Mutations in a minibinder for mycothiol acetyltransferase

The target is mycothiol acetyltransferase from Burkholderiales.

Target sequence: MQHSDQSQLDNPAWFALTSRQQALCQGEGLALRYHPDVAPFAALRNTTREAFDALQRLIPPGSQALLQTLFDVPPVDGLRTETLFSFFQMVDAAPAPEADDGGILSLGPADSADMLALARQTRPGPFGPRTIETGRYIGLRQDGRLIAMAGERMRLDGYVEISAVCVDEAHRGRGLAGRLMNVLRRDIAERGDTAFLHVRDNNAAAIALYERLGFTKRQTFLLHQIGRQDEAPTPGLPAQTGSSR

Starting binder sequence: MSAEEEKEEIEREQKAKLLSKASPEERAAFETLTEAEKKVLYKRLKYSADYSGGDGIDFVDVFKEVMEMRRRAQ

Backbone model:
């Protein structure tokens, strides 16, 4: 009875690219993607053959894109698909927090080299030269060094993804990620939006942090790598996701 | 940088991190992986980082996933 309609969150890259992030969108019609320097994601309108044909046209030979889905991707002529793992989507379900802004900086293009260096050290995922274009990024410096950051990646109508959360190894265990996330959560709520995020389902420490901040699990997703079927698939282990779900 | 060059660099860095944190048993198990299994491991490490939550990725957890997939395939 208290279930809200969060259907955009079933396909967040699609709704980001068709609304608030239209300027970052490549493609039209049934398949869309970010420029690869911004983010690795593509999105489908639906699961029709025509949608997968459109996706194929967005992926040059020798390159790839990622799909985040609630479904298994079937074999599709012309595409090479590999399910990599499952992860949780979590949604902020708490009141807007009080947040400590002390020392927190807005990051801009002049900070891009430092952001790339921090992301490389901590590997919070693919972080490219244009990733800062997705939204607001904030961070902390100590002795001139960028030691922590977080940002807004997918921006939908009413929802904002917190992403790129990383903390320099020497400064972990001091609550910096939670501080940065609470600033973003407060500011997102003040704009009238709801924060959400994605986290590996085996990352118990991150999940516990997010639950303490007020996030609750909404859904389990699958991550797929999609490429062109002009090479034999890499032989190896079966996909972890278990297509029988 | 080409996709292949980026992949090789990431694999080298993640192997070093795994070995620095691995128990003797885990090192021995790592040495039993085929090249195809190693490629799956490194790809999962690369993309798991996007979902890490700021404290880095747990190489041991991803390695255990690959070993479990191997057991299920047998």
């Amino acid at each position: 009875m208290q279930h809200s309609d969060q259907s955009q969150l079933d396909n967040p890259a699609w709704f980001a690219l068709t609304s608030r992030q239209q300027a970052l969108c490549q493609g039209e019609g049934l398949a869309l993607r970010y420029h690869p320097d911004v983010a690795p994601f593509a999105a489908l309108r639906n699961t029709t053959r025509e949608a997968f044909d459109a996706l194929q046209r967005l992926i040059p030979p020798g390159s790839q894109a990622l799909l985040q889905t609630l479904f298994d991707v079937p074999p599709v002529d012309g595409l090479r698909t590999e399910t990599l793992f499952s992860f949780f989507q979590m949604v902020d379900a708490a009141p807007a927090p009080e947040a400590d802004d002390g020392g927190i900086l807005s990051l801009g293009p002049a900070d891009s080299a430092d952001m790339l260096a921090l992301a490389r050290q901590t590997r919070p995922g693919p972080f490219g030269p244009r990733t800062i274009e997705t939204g607001r990024y904030i961070g902390l410096r100590q002795d001139g060094r960028l030691i922590a950051m977080a940002g807004e990646r997918m921006r939908l109508d009413g929802y904002v993804e917190i992403s790129a959360v990383c903390v320099d190894e020497a400064h972990r265990g001091r609550g910096l990620a939670g501080r940065l996330m609470n600033v973003l959560r407060r500011d997102i709520a003040e704009r009238g939006d709801t924060a959400f995020l994605h986290v590996r389902d085996n990352n118990a420490a991150a999940i516990a942090l997010y639950e303490r901040l007020g996030f609750t699990k909404r859904q389990t997703f699958l991550l797929h790598q999609i490429g062109r079927q002009d090479e034999a698939p890499t032989p190896g282990l079966p996909a972890q996701t278990g297509s029988s779900r | 940088m080409s996709a292949e060059e980026e992949k090789e660099e990431i694999e080298r860095e993640q192997k070093a991190k795994l070995l620095s944190k691995a128990s003797p048993e885990e090192r021995a198990a790592f040495e039993t992986l085929t090249e195809a299994e190693k490629k799956v491991l490194y790809k999962r490490l690369k993309y798991s980082a996007d979902y890490s939550g700021g404290d880095g990725i747990d190489f041991v957890d991803v390695f255990k996933e690959v070993m479990e997939m191997r057991r299920r395939a047998q």

All structures and binding effects here are computed predictions, not measurements.

Trial 1. Binder Asp50, in helix 3, rests against target Pro126 and forms a salt bridge with Arg153. If the starting design acquires p.Asp50Leu, which way does predicted binding move?

Result: Upward, and the mutation is kept. The pose shifts, and leucine contacts target Pro40, Phe41 and Pro126 while its backbone hydrogen-bonds to Arg153. Covering this nonpolar patch apparently outweighs the salt bridge.

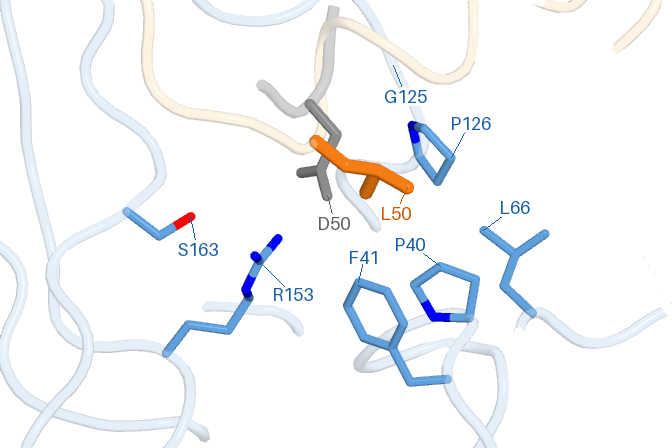
Binder p.Asp50Leu, with the old side chain gray, the new one orange, and target residues including Pro40, Phe41, Pro126 and Arg153 blue. The close-ups each come from a single predicted structure, whose polar contacts are dashed; the text goes by what most predictions agree on, which may be fewer bonds.

Trial 2. Binder Tyr51, in helix 3, hydrogen-bonds to target Gln68 and nestles among Phe85, Phe87, His198, Val199 and Leu223. Does p.Tyr51Gln damage the modeled interface?

Result: Yes, predicted binding suffers greatly, so Tyr51 stays. No reliable pose emerges, probably because glutamine cannot fill the ring's largely hydrophobic pocket.

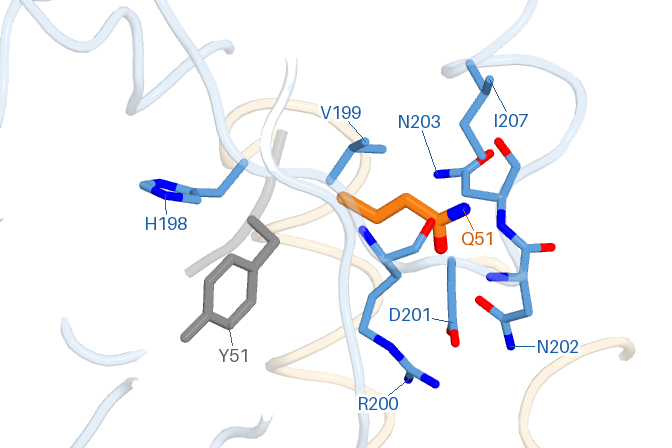
Binder p.Tyr51Gln, laid onto the earlier pose near target His198, Val199 and Arg200.

Trial 3. Met1, at the binder's N-terminus, makes no lasting target contact. Is p.Met1Gly predicted to strengthen or weaken binding?

Result: Neither; predicted binding stays about the same, and Met1 remains. Glycine does not engage the target either.

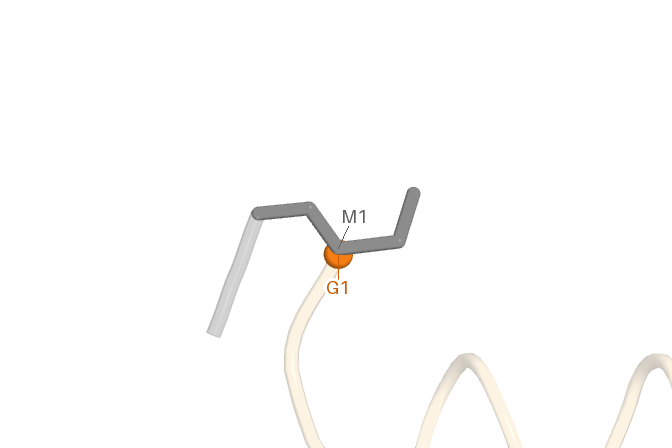
Binder p.Met1Gly, with no target residue close enough to draw.

Trial 4. Binder Val62, in helix 4, has no consistent target partner. Is predicted binding lost with p.Val62Thr?

Result: No, it is roughly preserved, though the mutation is not kept. Threonine only grazes target Asn202, and binder Glu6 loses its salt bridge to target Arg120 at no evident cost.

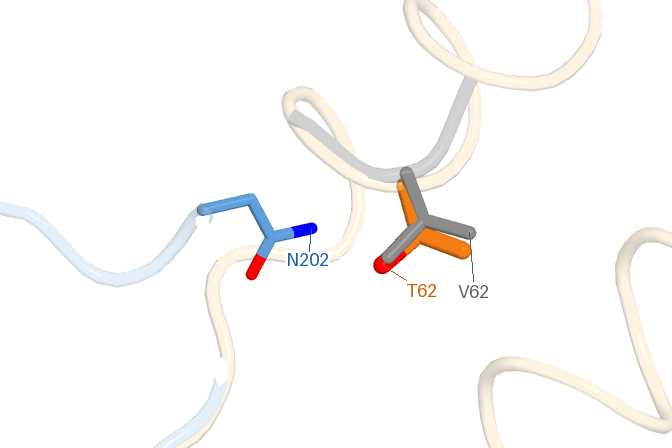
Binder p.Val62Thr beside target Asn202.

Trial 5. Binder Leu50 lies against target Pro40, Phe41 and Pro126. What is the expected effect of p.Leu50Val?

Result: It is expected to diminish binding, so Leu50 stays. The pose shifts, contact with target Pro40 disappears, and binder Glu6 and Lys17 lose salt bridges. Valine seems too short to span the patch.

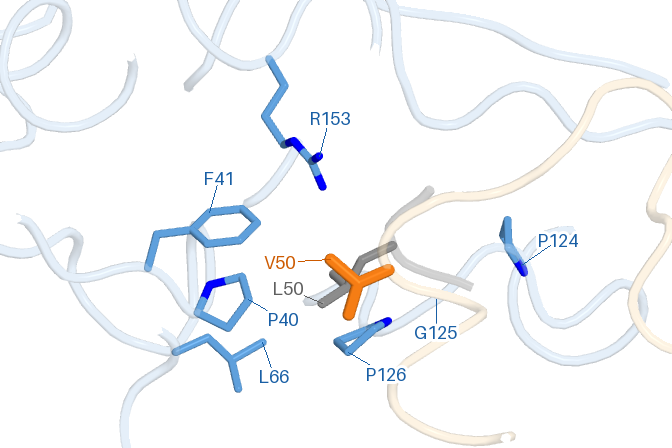
Binder p.Leu50Val near target Pro40, Phe41 and Pro126.

Trial 6. Binder Gly54, in the loop after helix 3, brushes target Val165, Cys166 and Tyr210. If the best design so far acquires p.Gly54Pro, where does predicted binding go?

Result: Upward, and Pro54 is carried forward. It settles against target Val165, Ala177 and Leu209, with a backbone hydrogen bond to Val167. The ring plausibly fills a hydrophobic hollow and steadies the loop.

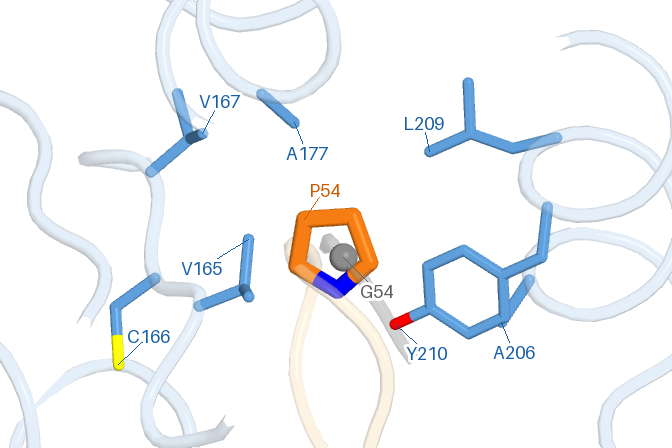
Binder p.Gly54Pro among target Val165, Val167, Ala177 and Leu209.

Trial 7. Binder Gly53, in the same loop, lightly touches target Val165, Asn203, Ala206 and Tyr210. Does p.Gly53Trp harm the interface?

Result: Yes, predicted binding suffers, and Gly53 stays. Tryptophan leans on target Val165, but binder Ser52 loses its hydrogen bond to target Arg123. The loop may need glycine's small size or backbone freedom.

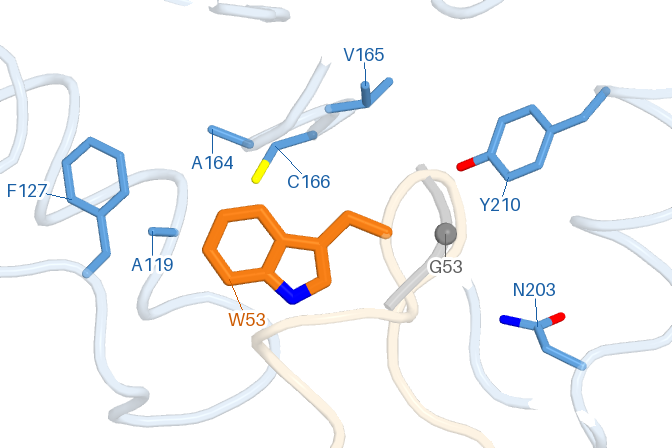
Binder p.Gly53Trp near target Val165, Asn203 and Tyr210.

Trial 8. In the best design so far, binder Val62 now skims target Arg200 and Asn202. Should p.Val62Ala strengthen or weaken binding?

Result: It is predicted to weaken it and is dropped. Alanine holds no steady target contact, suggesting that valine's bulk helps at this edge.

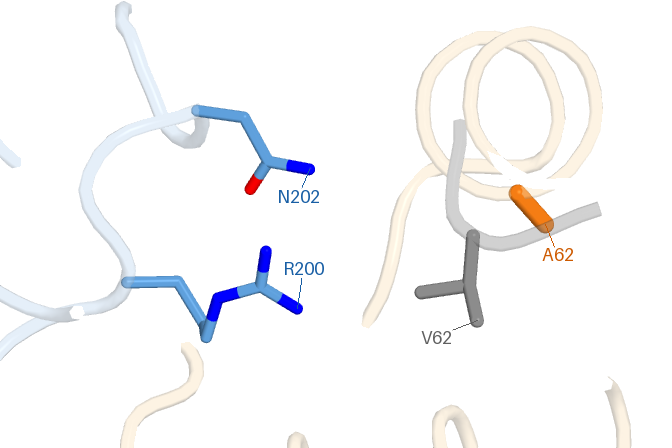
Binder p.Val62Ala near target Arg200 and Asn202.

Trial 9. Binder Val62 still borders target Arg200 and Asn202. With binder Pro54 present, is binding lost with p.Val62Thr?

Result: Yes, predicted binding declines, so Val62 stays. Threonine grazes only target Asn202. The same mutation is neutral in trial 4, so valine may matter only once it reaches the target, though such faint contacts explain little.

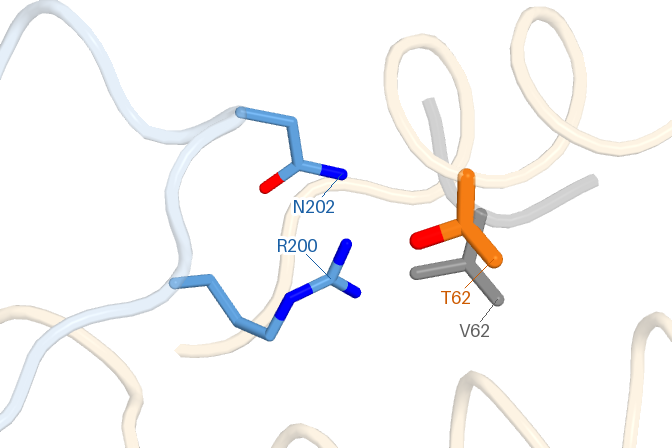
Binder p.Val62Thr near target Arg200 and Asn202.

Trial 10. Binder Glu65, in helix 4, forms a salt bridge with target Arg200 and a hydrogen bond with Asn202, close to the like-charged Asp201. What effect is expected from p.Glu65Gln?

Result: Binding is expected to fall sharply, and Glu65 stays. Glutamine loses both bonds and merely brushes target Arg200. Since its size is similar, the missing charge is the likely cause.

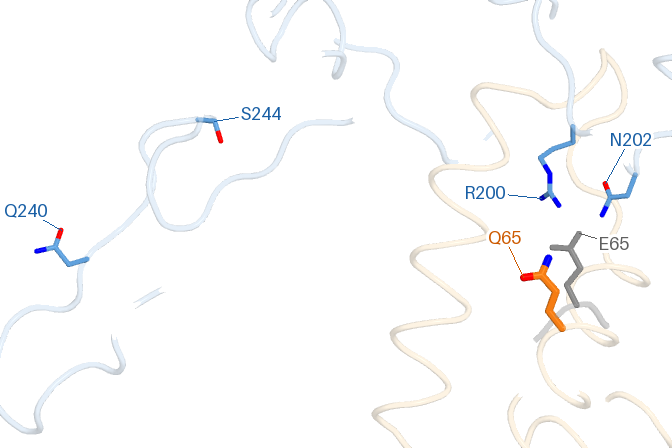
Binder p.Glu65Gln beside target Arg200 and Asn202.

Trial 11. Binder Arg44, in helix 3, hydrogen-bonds to the backbone of target Leu84 and sits near the positive Arg200. If the best design so far acquires p.Arg44Ile, which way does predicted binding move?

Result: It stays about flat, and Arg44 remains. Isoleucine rests on target Phe85; that contact and reduced repulsion may offset the lost hydrogen bonding.

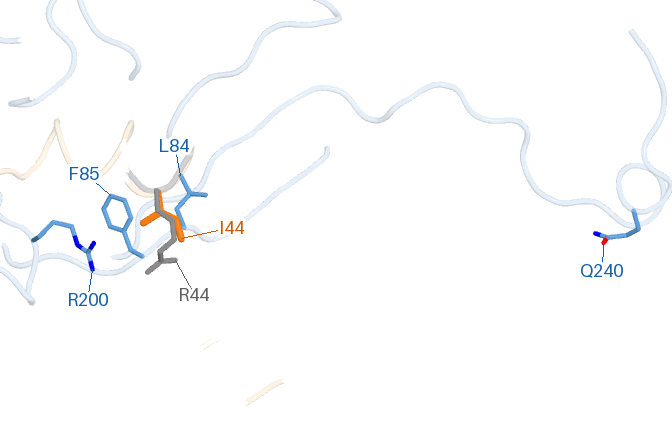
Binder p.Arg44Ile near target Leu84, Phe85 and Arg200.

Trial 12. Binder Lys46, in helix 3, makes glancing contact with target Pro124, Gly125 and Pro126. Does p.Lys46Tyr damage the interface?

Result: No, predicted binding benefits, and Tyr46 is kept. It lies against target Gly125 and Pro126, a loop surface that probably suits a flat ring. Binder Lys17 also regains a salt bridge with target Glu169.

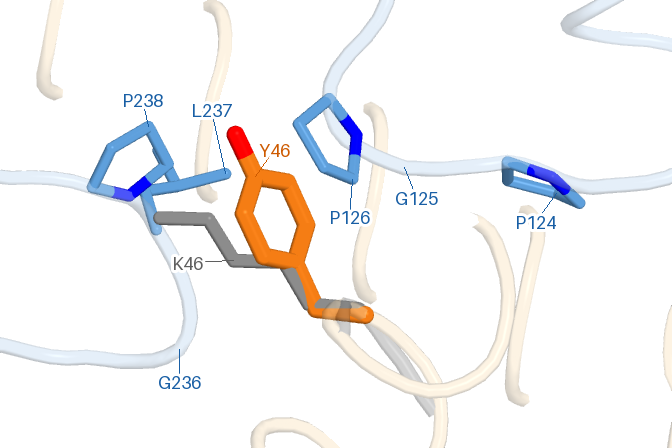
Binder p.Lys46Tyr near target Gly125, Pro126, Leu237 and Pro238.

Trial 13. Binder Gln14, in helix 1, touches target Pro124 and hydrogen-bonds to its backbone. Is p.Gln14Leu predicted to strengthen or weaken binding?

Result: Neither; the prediction hardly changes, and Gln14 stays. Leucine keeps the contact without the hydrogen bond. New contacts elsewhere, with target Pro235 and Leu237, may compensate.

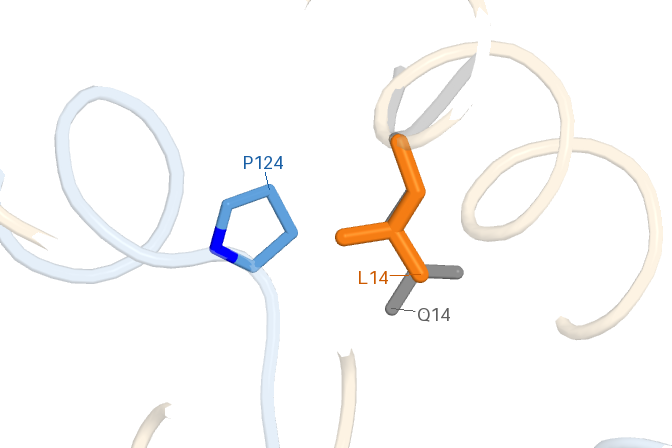
Binder p.Gln14Leu beside target Pro124.

Trial 14. Binder Glu65 still pairs with target Arg200 and Asn202. Is binding lost with p.Glu65Asn?

Result: Yes, predicted binding declines steeply, so Glu65 remains. Asparagine scarcely reaches either partner. Both neutral amides fare badly here, which again points to the salt bridge.

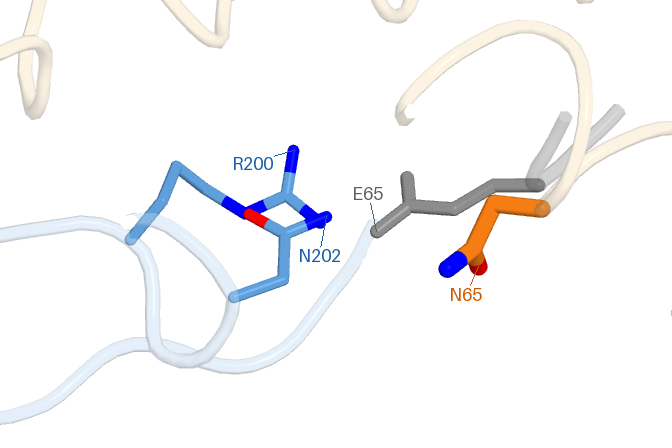
Binder p.Glu65Asn beside target Arg200 and Asn202.

Trial 15. Binder Asp61, in helix 4, just reaches target Asn202. What is the expected effect of p.Asp61Ala?

Result: It is expected to enhance binding and is kept. Binder Ala61 and Glu65 now fit against target Asn202, and the backbone of binder Gly56 hydrogen-bonds to target Asn203. A small, uncharged side chain may allow a closer approach.

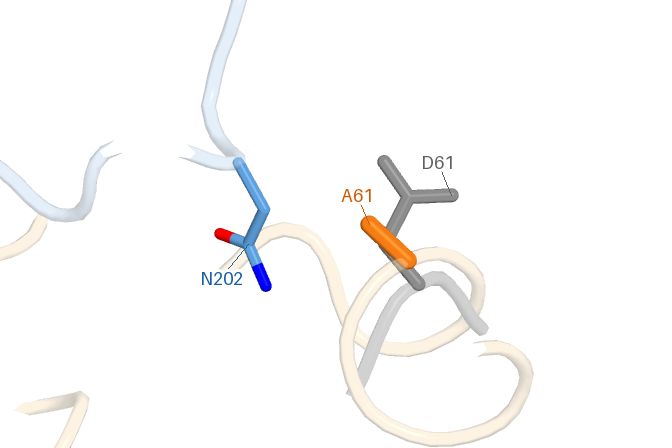
Binder p.Asp61Ala beside target Asn202.

Trial 16. Binder Lys39, in helix 3, has no stable target contact. If the best design so far acquires p.Lys39Arg, where does predicted binding go?

Result: Essentially nowhere, and Lys39 stays. Arginine keeps the charge and likewise finds no lasting partner.

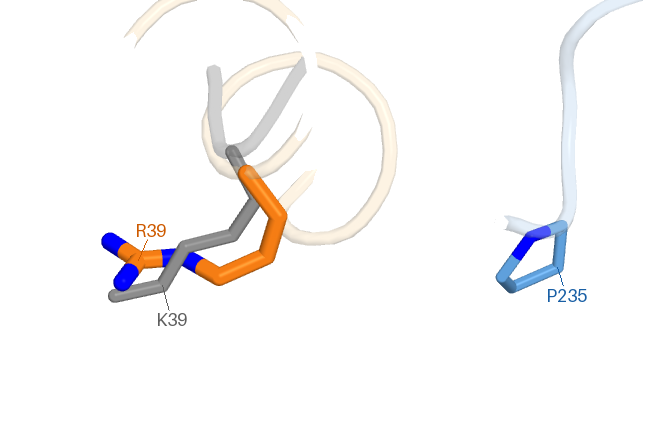
Binder p.Lys39Arg near target Pro235.

The best design overall carries p.Lys46Tyr, p.Asp50Leu, p.Gly54Pro and p.Asp61Ala. Its interface is confidently modeled, and its predicted binding is far better than the starting design's.

Final binder sequence: MSAEEEKEEIEREQKAKLLSKASPEERAAFETLTEAEKKVLYKRLYYSALYSGPDGIDFVAVFKEVMEMRRRAQ

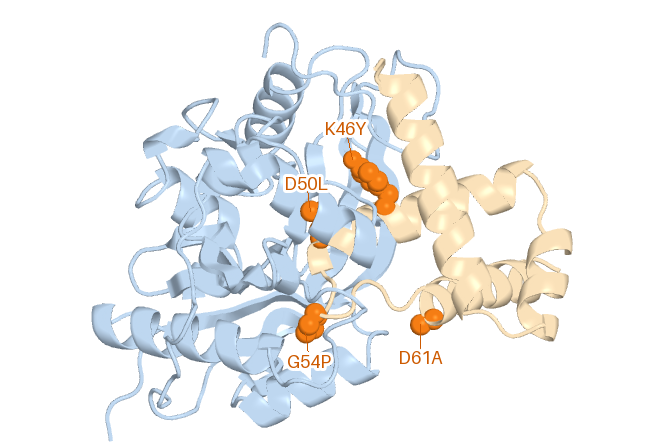
The final complex, with the target pale blue, the binder pale orange, and side chains that differ from the start as orange spheres.

The predictions favor a binder that engages this target through helix 3, the following loop and helix 4. In helix 3, they favor Tyr51 in the pocket around target Phe85 and Phe87, a nonpolar side chain with leucine's reach at position 50, and an aromatic ring at 46 against target Gly125 and Pro126. In the loop, they favor glycine at 53 and proline at 54. In helix 4, they favor glutamate at 65 for target Arg200 and Asn202, a small neutral residue at 61, and valine at 62.

They disfavor replacing the binder's ring at 51 with glutamine, neutralizing 65, shortening 50, adding bulk at 53, or making 62 smaller or more polar once it borders the target. The mutations tried at binder positions 1, 14, 39 and 44 make little predicted difference.